The target was the DUF2642 domain-containing protein from Brevibacillus.

Target sequence: MSFEDKLRSYLGETVEVITGYQVTTGVLIRVTDSTATILASAAPGYGSDQQVTFQQDRITYVRIV

Starting nanobody, numbered sequentially along the chain: QVQLVESGGGVVQPGRSLRLSCAASGSTSSIDIMGWYRQAPGKQRELVASIAIEYGVINYADSVKGRFTISRDNSKNTMYLQMNSLKPEDTAVYYCYAIVIEDDDPYTSPVTVYWGQGTQVTVSS

Here is the predicted structure of the unmutated complex.
């Protein structure tokens, strides 16, 4: 199973995306052949949804929260 | 552009079942992800189940795996949550939601989240 395929299996999940020392948490909403996009809304967030897109080759790992 | 209406909530005894429905209308062919969240009193809203439409990927929270089943009827634009073996811990307002991604550009596409009004589920003797 490729990293891309594993990511697609997490679509709709709340995930942590780890890039080096940084952790970004959000709902995995899109996976392409080279990117992954999460919707990183703060838990008390009001209208400021933060869409964050990562290059897959810069991701250290992803885990479900 | 998308409207969501939940139904099927109620008061039931532990161990019983309920089936929730979420009827979608409007631009429903553009929905990328649908699912259910719930919010118990004094707690944060938590994911229950989701469907990624294009890939048919279904995911469940650990607390409901084996008891809840999400499904869709495309001909009726309706999503269901079959809730079996209900526990008092399942008591919450259940919300259906839909995520629409307007474009294919992974960096600039607008993302919109639609929520239903919520339906109360109470599991109590």
């Amino acid at each position: 199973m490729s990293f891309e395929d594993k990511l697609r299996s997490y679509l709709g999940e709340t995930v942590e995306v780890i890039t080096g020392y940084q952790v970004t948490t959000g709902v995995l909403i899109r996976v392409t052949d080279s990117t992954a996009t999460i919707l990183a809304s703060a838990a008390p967030g009001y209208g400021s949804d933060q869409q964050v897109t990562f290059q897959q080759d810069r991701i250290t790992y992803v885990r479900i929260v | 552009q998308v409207q969501l209406v939940e139904s099927g909530g109620g008061v039931v005894q532990p161990g019983r079942s309920l089936r929730l429905s979420c009827a979608a209308s409007g631009s429903t062919s553009s929905i990328d992800i649908m699912g259910w969240y719930r919010q118990a009193p004094g707690k944060q809203r938590e994911l229950v189940a989701s469907i990624a439409i294009e890939y048919g990927v279904i995911n469940y929270a650990d607390s409901v795996k084996g008891r809840f089943t999400i499904s869709r009827d495309n001909s009726k634009n309706t999503m269901y949550l079959q809730m079996n073996s209900l526990k008092p811990e399942d008591t919450a307002v259940y919300y259906c939601y839909a995520i629409v991604i307007e474009d294919d550009d992974p960096y600039t596409s607008p993302v919109t989240v639609y929520w239903g009004q919520g339906t109360q589920v109470t599991v109590s003797s």

All structures and binding effects described here were computed, not measured, and should be read as predictions.

## Trial 1: I33M

The starting nanobody served as the first reference. Its CDR1 residue I33, which rested against target G12 and I29, was changed to methionine. The predicted result was a setback. The variant could not be placed on the target with confidence, so its contacts were unknown. A flexible, unbranched side chain probably fitted this site less well than isoleucine.

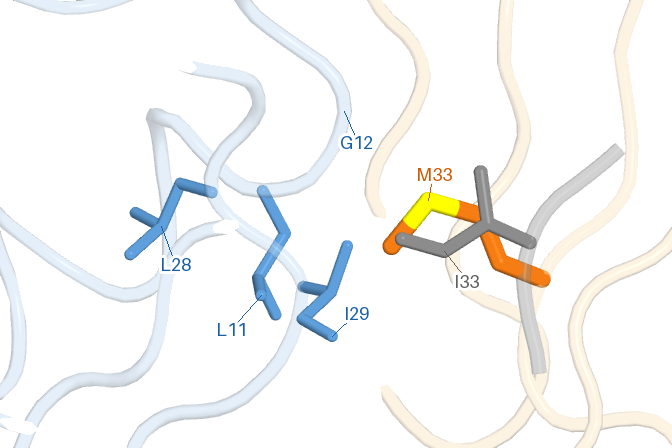
I33M is shown with the old side chain in gray, the new one in orange, and target L11, G12, L28 and I29 in blue. Here and below, any dashes link polar atoms that lie close in one sampled model; a bond that most other predictions lack is treated as absent in the text.

## Trial 2: D103E

D103 in CDR3, which formed a backbone hydrogen bond to target R30, was lengthened to glutamate. As modeled, the mutation appeared to impair binding severely. No reliable complex emerged. Because the charge was unchanged, the cause may have been side-chain length or altered loop geometry.

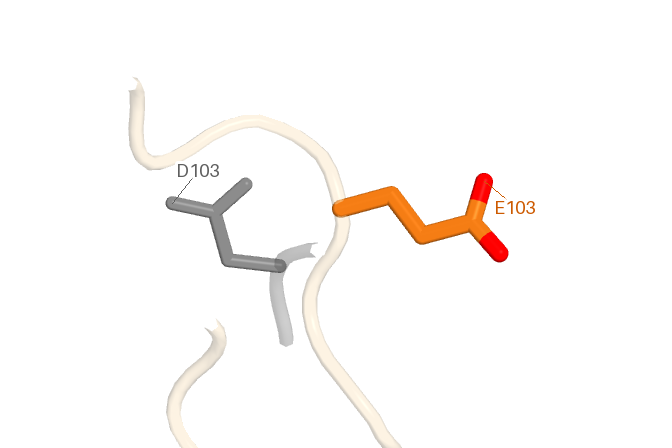
D103E is shown with no target residue near enough to draw.

## Trial 3: A52F and Y107W

Both mutations added bulk. A52 in CDR2 touched target L11, while Y107 in CDR3 lay against target T35 and T53 and hydrogen-bonded to Q55. Relative to the reference, the pair greatly weakened the predicted association. The binding arrangement became uncertain. Either larger side chain could have crowded the interface, but their effects could not be separated.

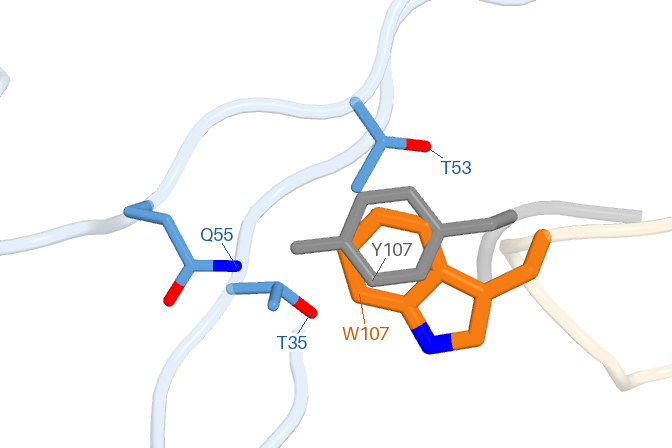
Y107W is shown beside target T35, T53 and Q55.

## Trial 4: S109Y

Tyrosine replaced S109, a CDR3 residue with a backbone hydrogen bond to target Q51. The computed outcome was a large setback. The model gave no dependable placement for the nanobody. Tyrosine offers the same backbone groups as serine, so the likelier problem was accommodating its large, rigid ring.

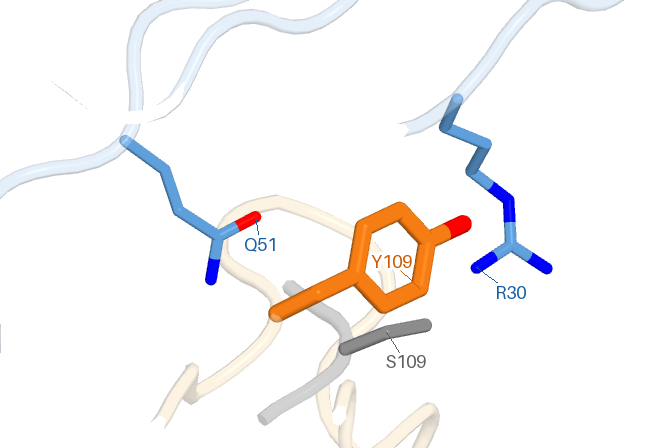
S109Y is shown beside target R30 and Q51.

## Trial 5: M34T

M34 in CDR1, which had no consistent contact with the target, became threonine. In the model, this appeared to enhance binding, and the variant became the reference. T34 made no lasting contact either, so the contacts did not explain the gain. This position usually faces into the nanobody fold, where it might influence how CDR1 sits.

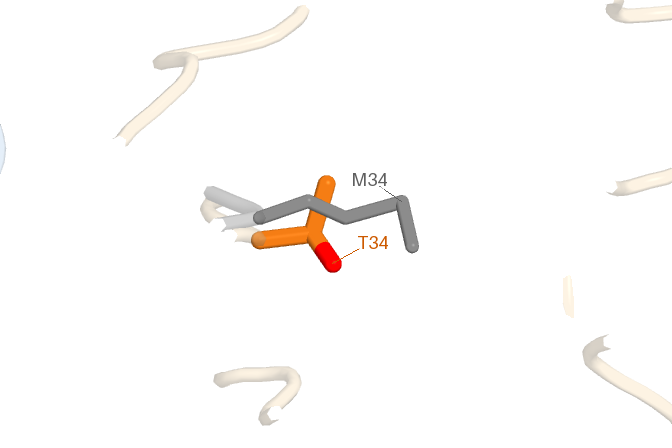
M34T is shown with no target residue within drawing range.

## Trial 6: Y107K

Lysine replaced binder Y107, removing the ring that covered target T35 and T53 and the hydrogen bond to Q55. Compared with the new reference, the predicted association was much weaker. No trustworthy complex was obtained. A flexible, charged chain was presumably a poor substitute for a flat ring on these strand threonines.

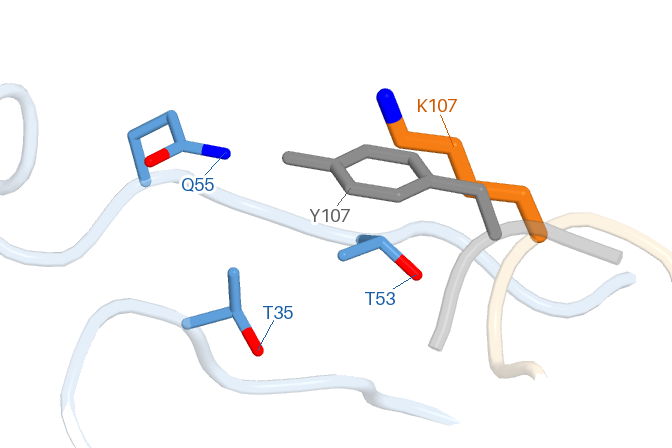
Y107K is shown with target T35, T53 and Q55.

## Trial 7: Y107I

The same tyrosine, with its contacts to target T35, T53 and Q55, was changed to isoleucine. The prediction amounted to a setback. I107 only grazed target T53. Binder D103 gained a salt bridge to target R30 but lost its backbone hydrogen bond there, and binder P106 lost its backbone bond to T53. Hydrophobicity alone seemed unable to replace tyrosine's shape and reach.

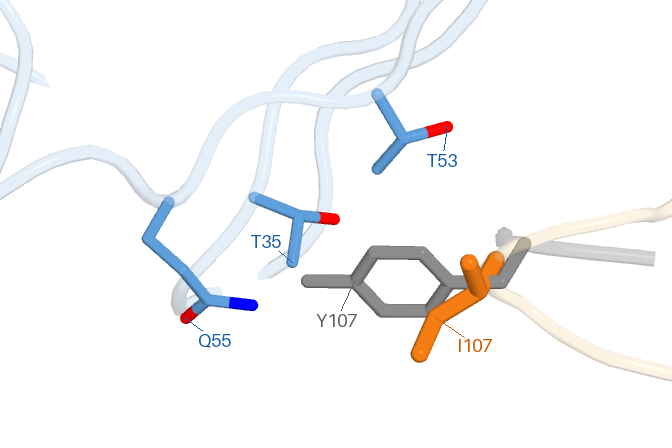
Y107I is shown near target T35, T53 and Q55.

## Trial 8: I33T

Binder I33, in contact with target G12 and I29, was replaced by threonine. The modeled mutation appeared to impair binding sharply, and the nanobody's position became uncertain. Threonine keeps the branching of isoleucine but is smaller and more polar. Together with I33M, this suggested that the site needed both the shape and the nonpolar bulk of isoleucine.

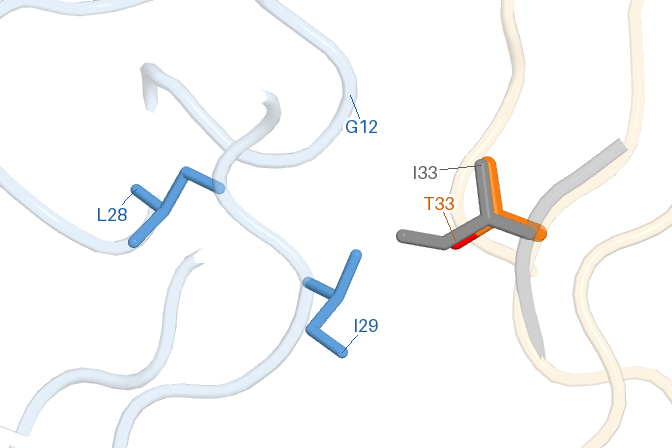
I33T is shown with the variant laid onto the earlier design's pose, beside target G12, L28 and I29.

## Trial 9: I101T

Threonine replaced I101, a CDR3 residue that lay against target I29 and R30. Relative to the reference, the mutation weakened the computed association. T101 hydrogen-bonded to R30, and binder V111 gained a backbone bond to target Q51. However, the original packing disappeared, as did the hydrogen bonds from binder D103, P106 and Y107 to target R30, T53 and Q55, respectively. The new polar contacts apparently did not repay these losses along the loop.

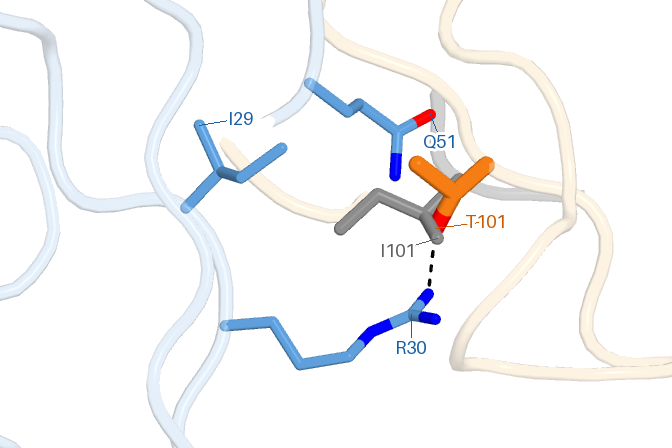
I101T is shown with target I29, R30 and Q51.

## Trial 10: I99S

I99 in CDR3, another neighbor of target I29, was reduced to serine. The predicted result was a major setback. No binding arrangement could be assigned with confidence. A small, polar side chain probably left the hydrophobic surface of I29 poorly covered.

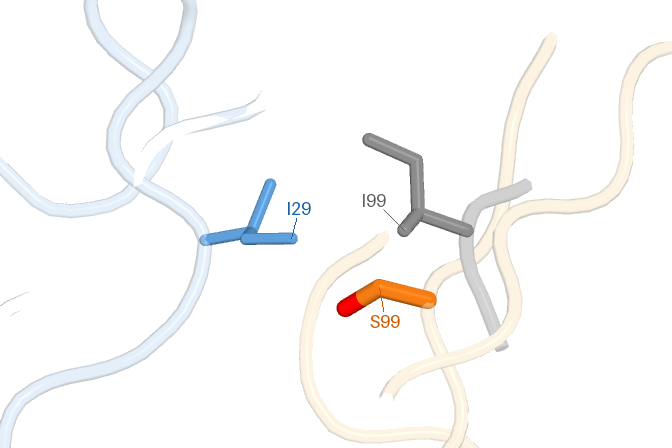
I99S is shown beside target I29.

## Trial 11: P110K

P110 in CDR3, which made no persistent target contact, became lysine. As modeled, the change appeared to enhance binding, and it joined M34T in the reference. K110 did not engage the target steadily, but neighboring S109 gained a further hydrogen bond to target Q51. Releasing proline's constraint on the backbone may have let the loop settle more favorably.

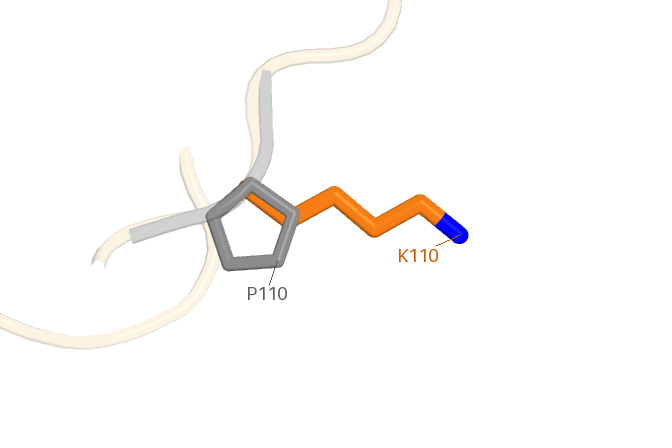
P110K is shown with no target residue close enough to include.

## Trial 12: Y107E and S109T

These CDR3 mutations replaced Y107, which contacted target T35, T53 and Q55, and S109, which hydrogen-bonded to target Q51. Against the reference, they weakened the predicted association. E107 had no stable contact, T109 kept only the backbone bond to Q51, and binder D103 and P106 lost their backbone bonds to the target. In the framework, Y37 newly touched target A43, and Q39 hydrogen-bonded to target Y46. Earlier trials made the loss of tyrosine a plausible cause, although neither mutation was tested alone.

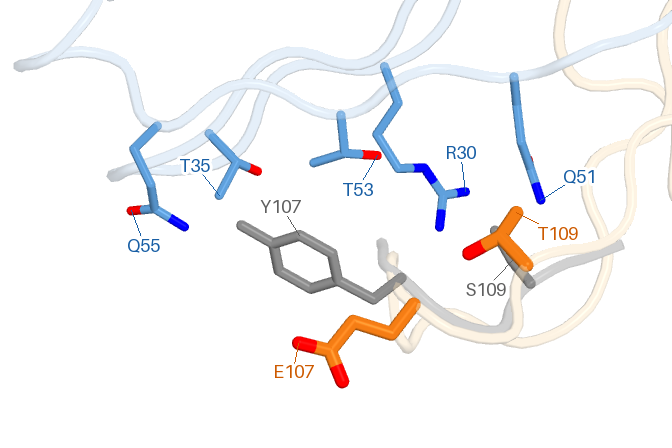
S109T and Y107E are shown with target R30, T35, Q51, T53 and Q55.

## Trial 13: S29D

Binder S29, a CDR1 residue without regular target contact, was changed to aspartate. The computed outcome was essentially neutral, and the mutation was not kept. D29 also stayed clear of the target, so the added charge probably had little to attract or repel.

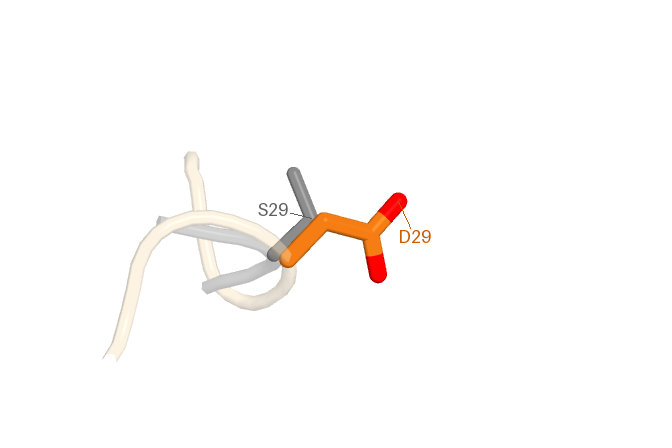
S29D is shown with no target residue near enough to appear.

## Trial 14: D103G

Glycine replaced binder D103, whose link to target R30 was a backbone hydrogen bond. In the model, this appeared to enhance binding, and D103G was carried forward. G103 preserved that bond. Binder P106 regained packing against target T35, while binder S109 lost its extra bond to Q51. Given the result for glutamate, the position seemed to serve through its backbone, which glycine may have allowed to turn more easily.

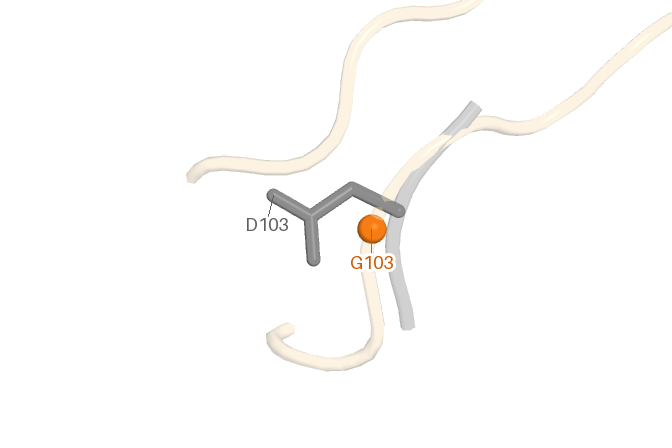
D103G is shown with no target residue in drawing range.

## Trial 15: V57T

V57 in CDR2, which touched target S9, became the similarly shaped threonine. Relative to the reference, the predicted association hardly changed, and valine stayed. T57 kept the S9 contact and added a hydrogen bond to the backbone of target R8. That bond may only have offset the cost of drawing a hydroxyl out of water.

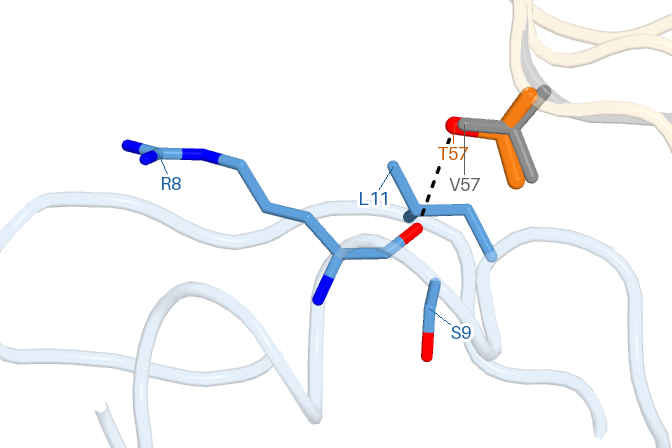
V57T is shown beside target R8, S9 and L11.

## Trial 16: S109A

In the current reference, binder S109 hydrogen-bonded to target R30 and retained its backbone bond to Q51. Alanine removed its hydroxyl. The prediction was a roughly neutral change, which was not adopted. A109 kept only the backbone bond, and binder S50 lost contact with target G12. The serine hydroxyl therefore seemed to contribute little.

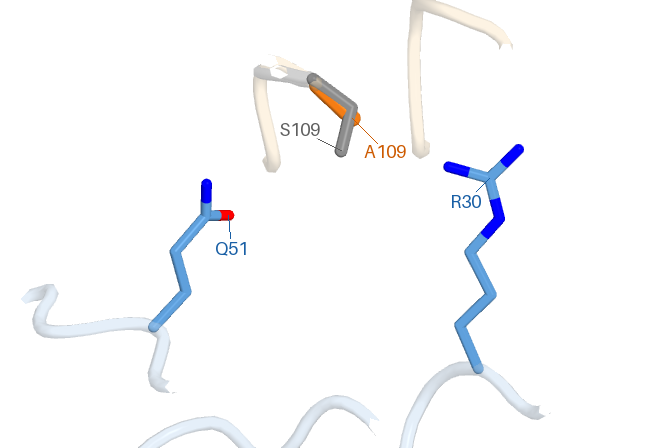
S109A is shown with target R30 and Q51.

## Trial 17: Y55E and S109Q

Glutamate replaced Y55 in CDR2, which lay against target R8 and L11 and hydrogen-bonded to R8. Glutamine replaced binder S109, the partner of target R30 and Q51. Modeled together, the mutations appeared to enhance binding, and both entered the reference. E55 retained only the L11 contact. Q109 kept the backbone bond to Q51 and also hydrogen-bonded to target R30, T37 and Q51, while framework W115 came to rest against target P44. Glutamine's slender, polar side chain plausibly suited this strand surface, but neither mutation could be credited alone.

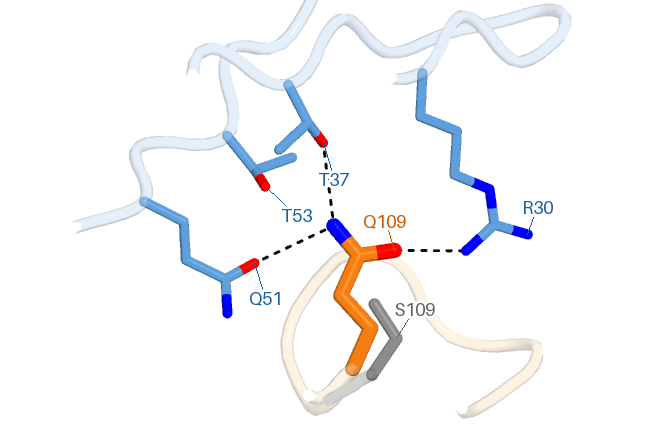
S109Q is shown with target R30, T37, Q51 and T53.

## Trial 18: I101N

Binder I101, still lying against target I29 and R30, was changed to asparagine. The computed result was a severe setback, with no reliable complex to inspect. As with threonine, a polar replacement probably matched poorly with I29 and the aliphatic stem of R30.

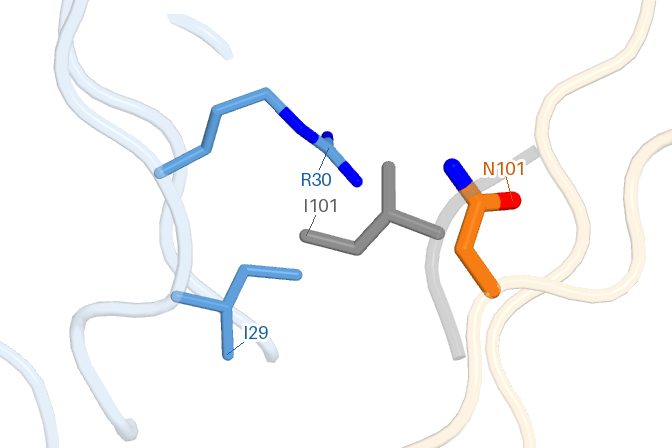
I101N is shown beside target I29 and R30.

## Trial 19: I99W

Binder I99, which contacted target I29, was enlarged to tryptophan. In the model, this appeared to impair binding greatly. W99 touched target V27 as well as I29, but binder S50 lost its contact with target G12. The bulky ring may have disturbed the neighboring fit. Considered with I99S, the result pointed to a need for a medium-sized hydrophobic residue.

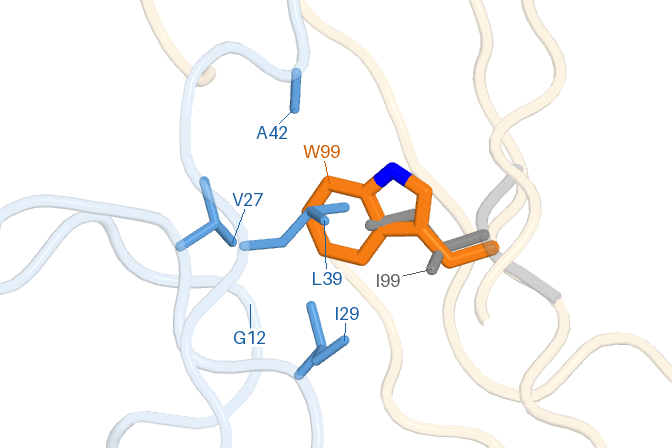
I99W is shown with target G12, V27, I29, L39 and A42.

## The resulting design and the target's preferences

The best design came from trial 17 and carried M34T, Y55E, D103G, S109Q and P110K. It was predicted to bind far better than the starting nanobody, and its interface was modeled with confidence.

Final sequence: QVQLVESGGGVVQPGRSLRLSCAASGSTSSIDITGWYRQAPGKQRELVASIAIEEGVINYADSVKGRFTISRDNSKNTMYLQMNSLKPEDTAVYYCYAIVIEGDDPYTQKVTVYWGQGTQVTVSS

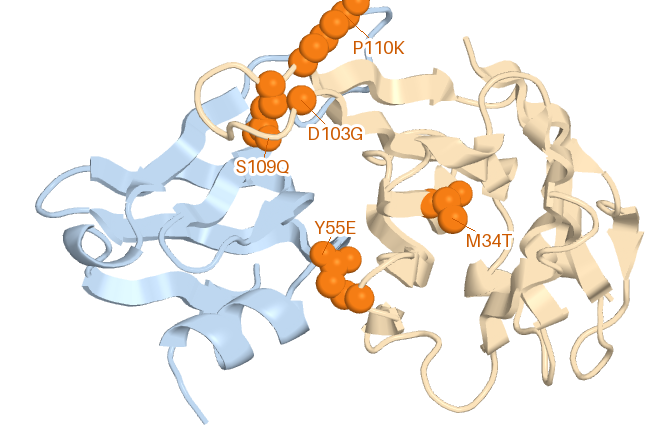
The final complex is shown with the target in pale blue, the binder in pale orange, and the side chains that differ from the start as orange spheres.

The predictions favored a closely fitted hydrophobic cluster around target I29, built from binder I33, I99 and I101, with the untested V111 alongside. Isoleucine outperformed every replacement tried in that cluster. They also favored tyrosine at binder position 107, covering target T35 and T53 and hydrogen-bonding to Q55.

CDR3 further held target R30, Q51 and T53 through backbone hydrogen bonds. Here the models preferred glycine at 103 and lysine over proline at 110. Position 109 accepted serine or alanine, and glutamine was favored in combination with Y55E. CDR2 covered target S9 and L11 through E13, with binder N59 bonding to the target backbone and either valine or threonine serving at 57. Outside the contact surface, threonine was preferred to methionine at binder position 34.

The predictions argued against polar residues in the isoleucine cluster, methionine at 33, tryptophan at 99, glutamate at 103, tyrosine at 109 and replacement of Y107. They gave no support to adding a hydrogen bond at the expense of hydrophobic packing.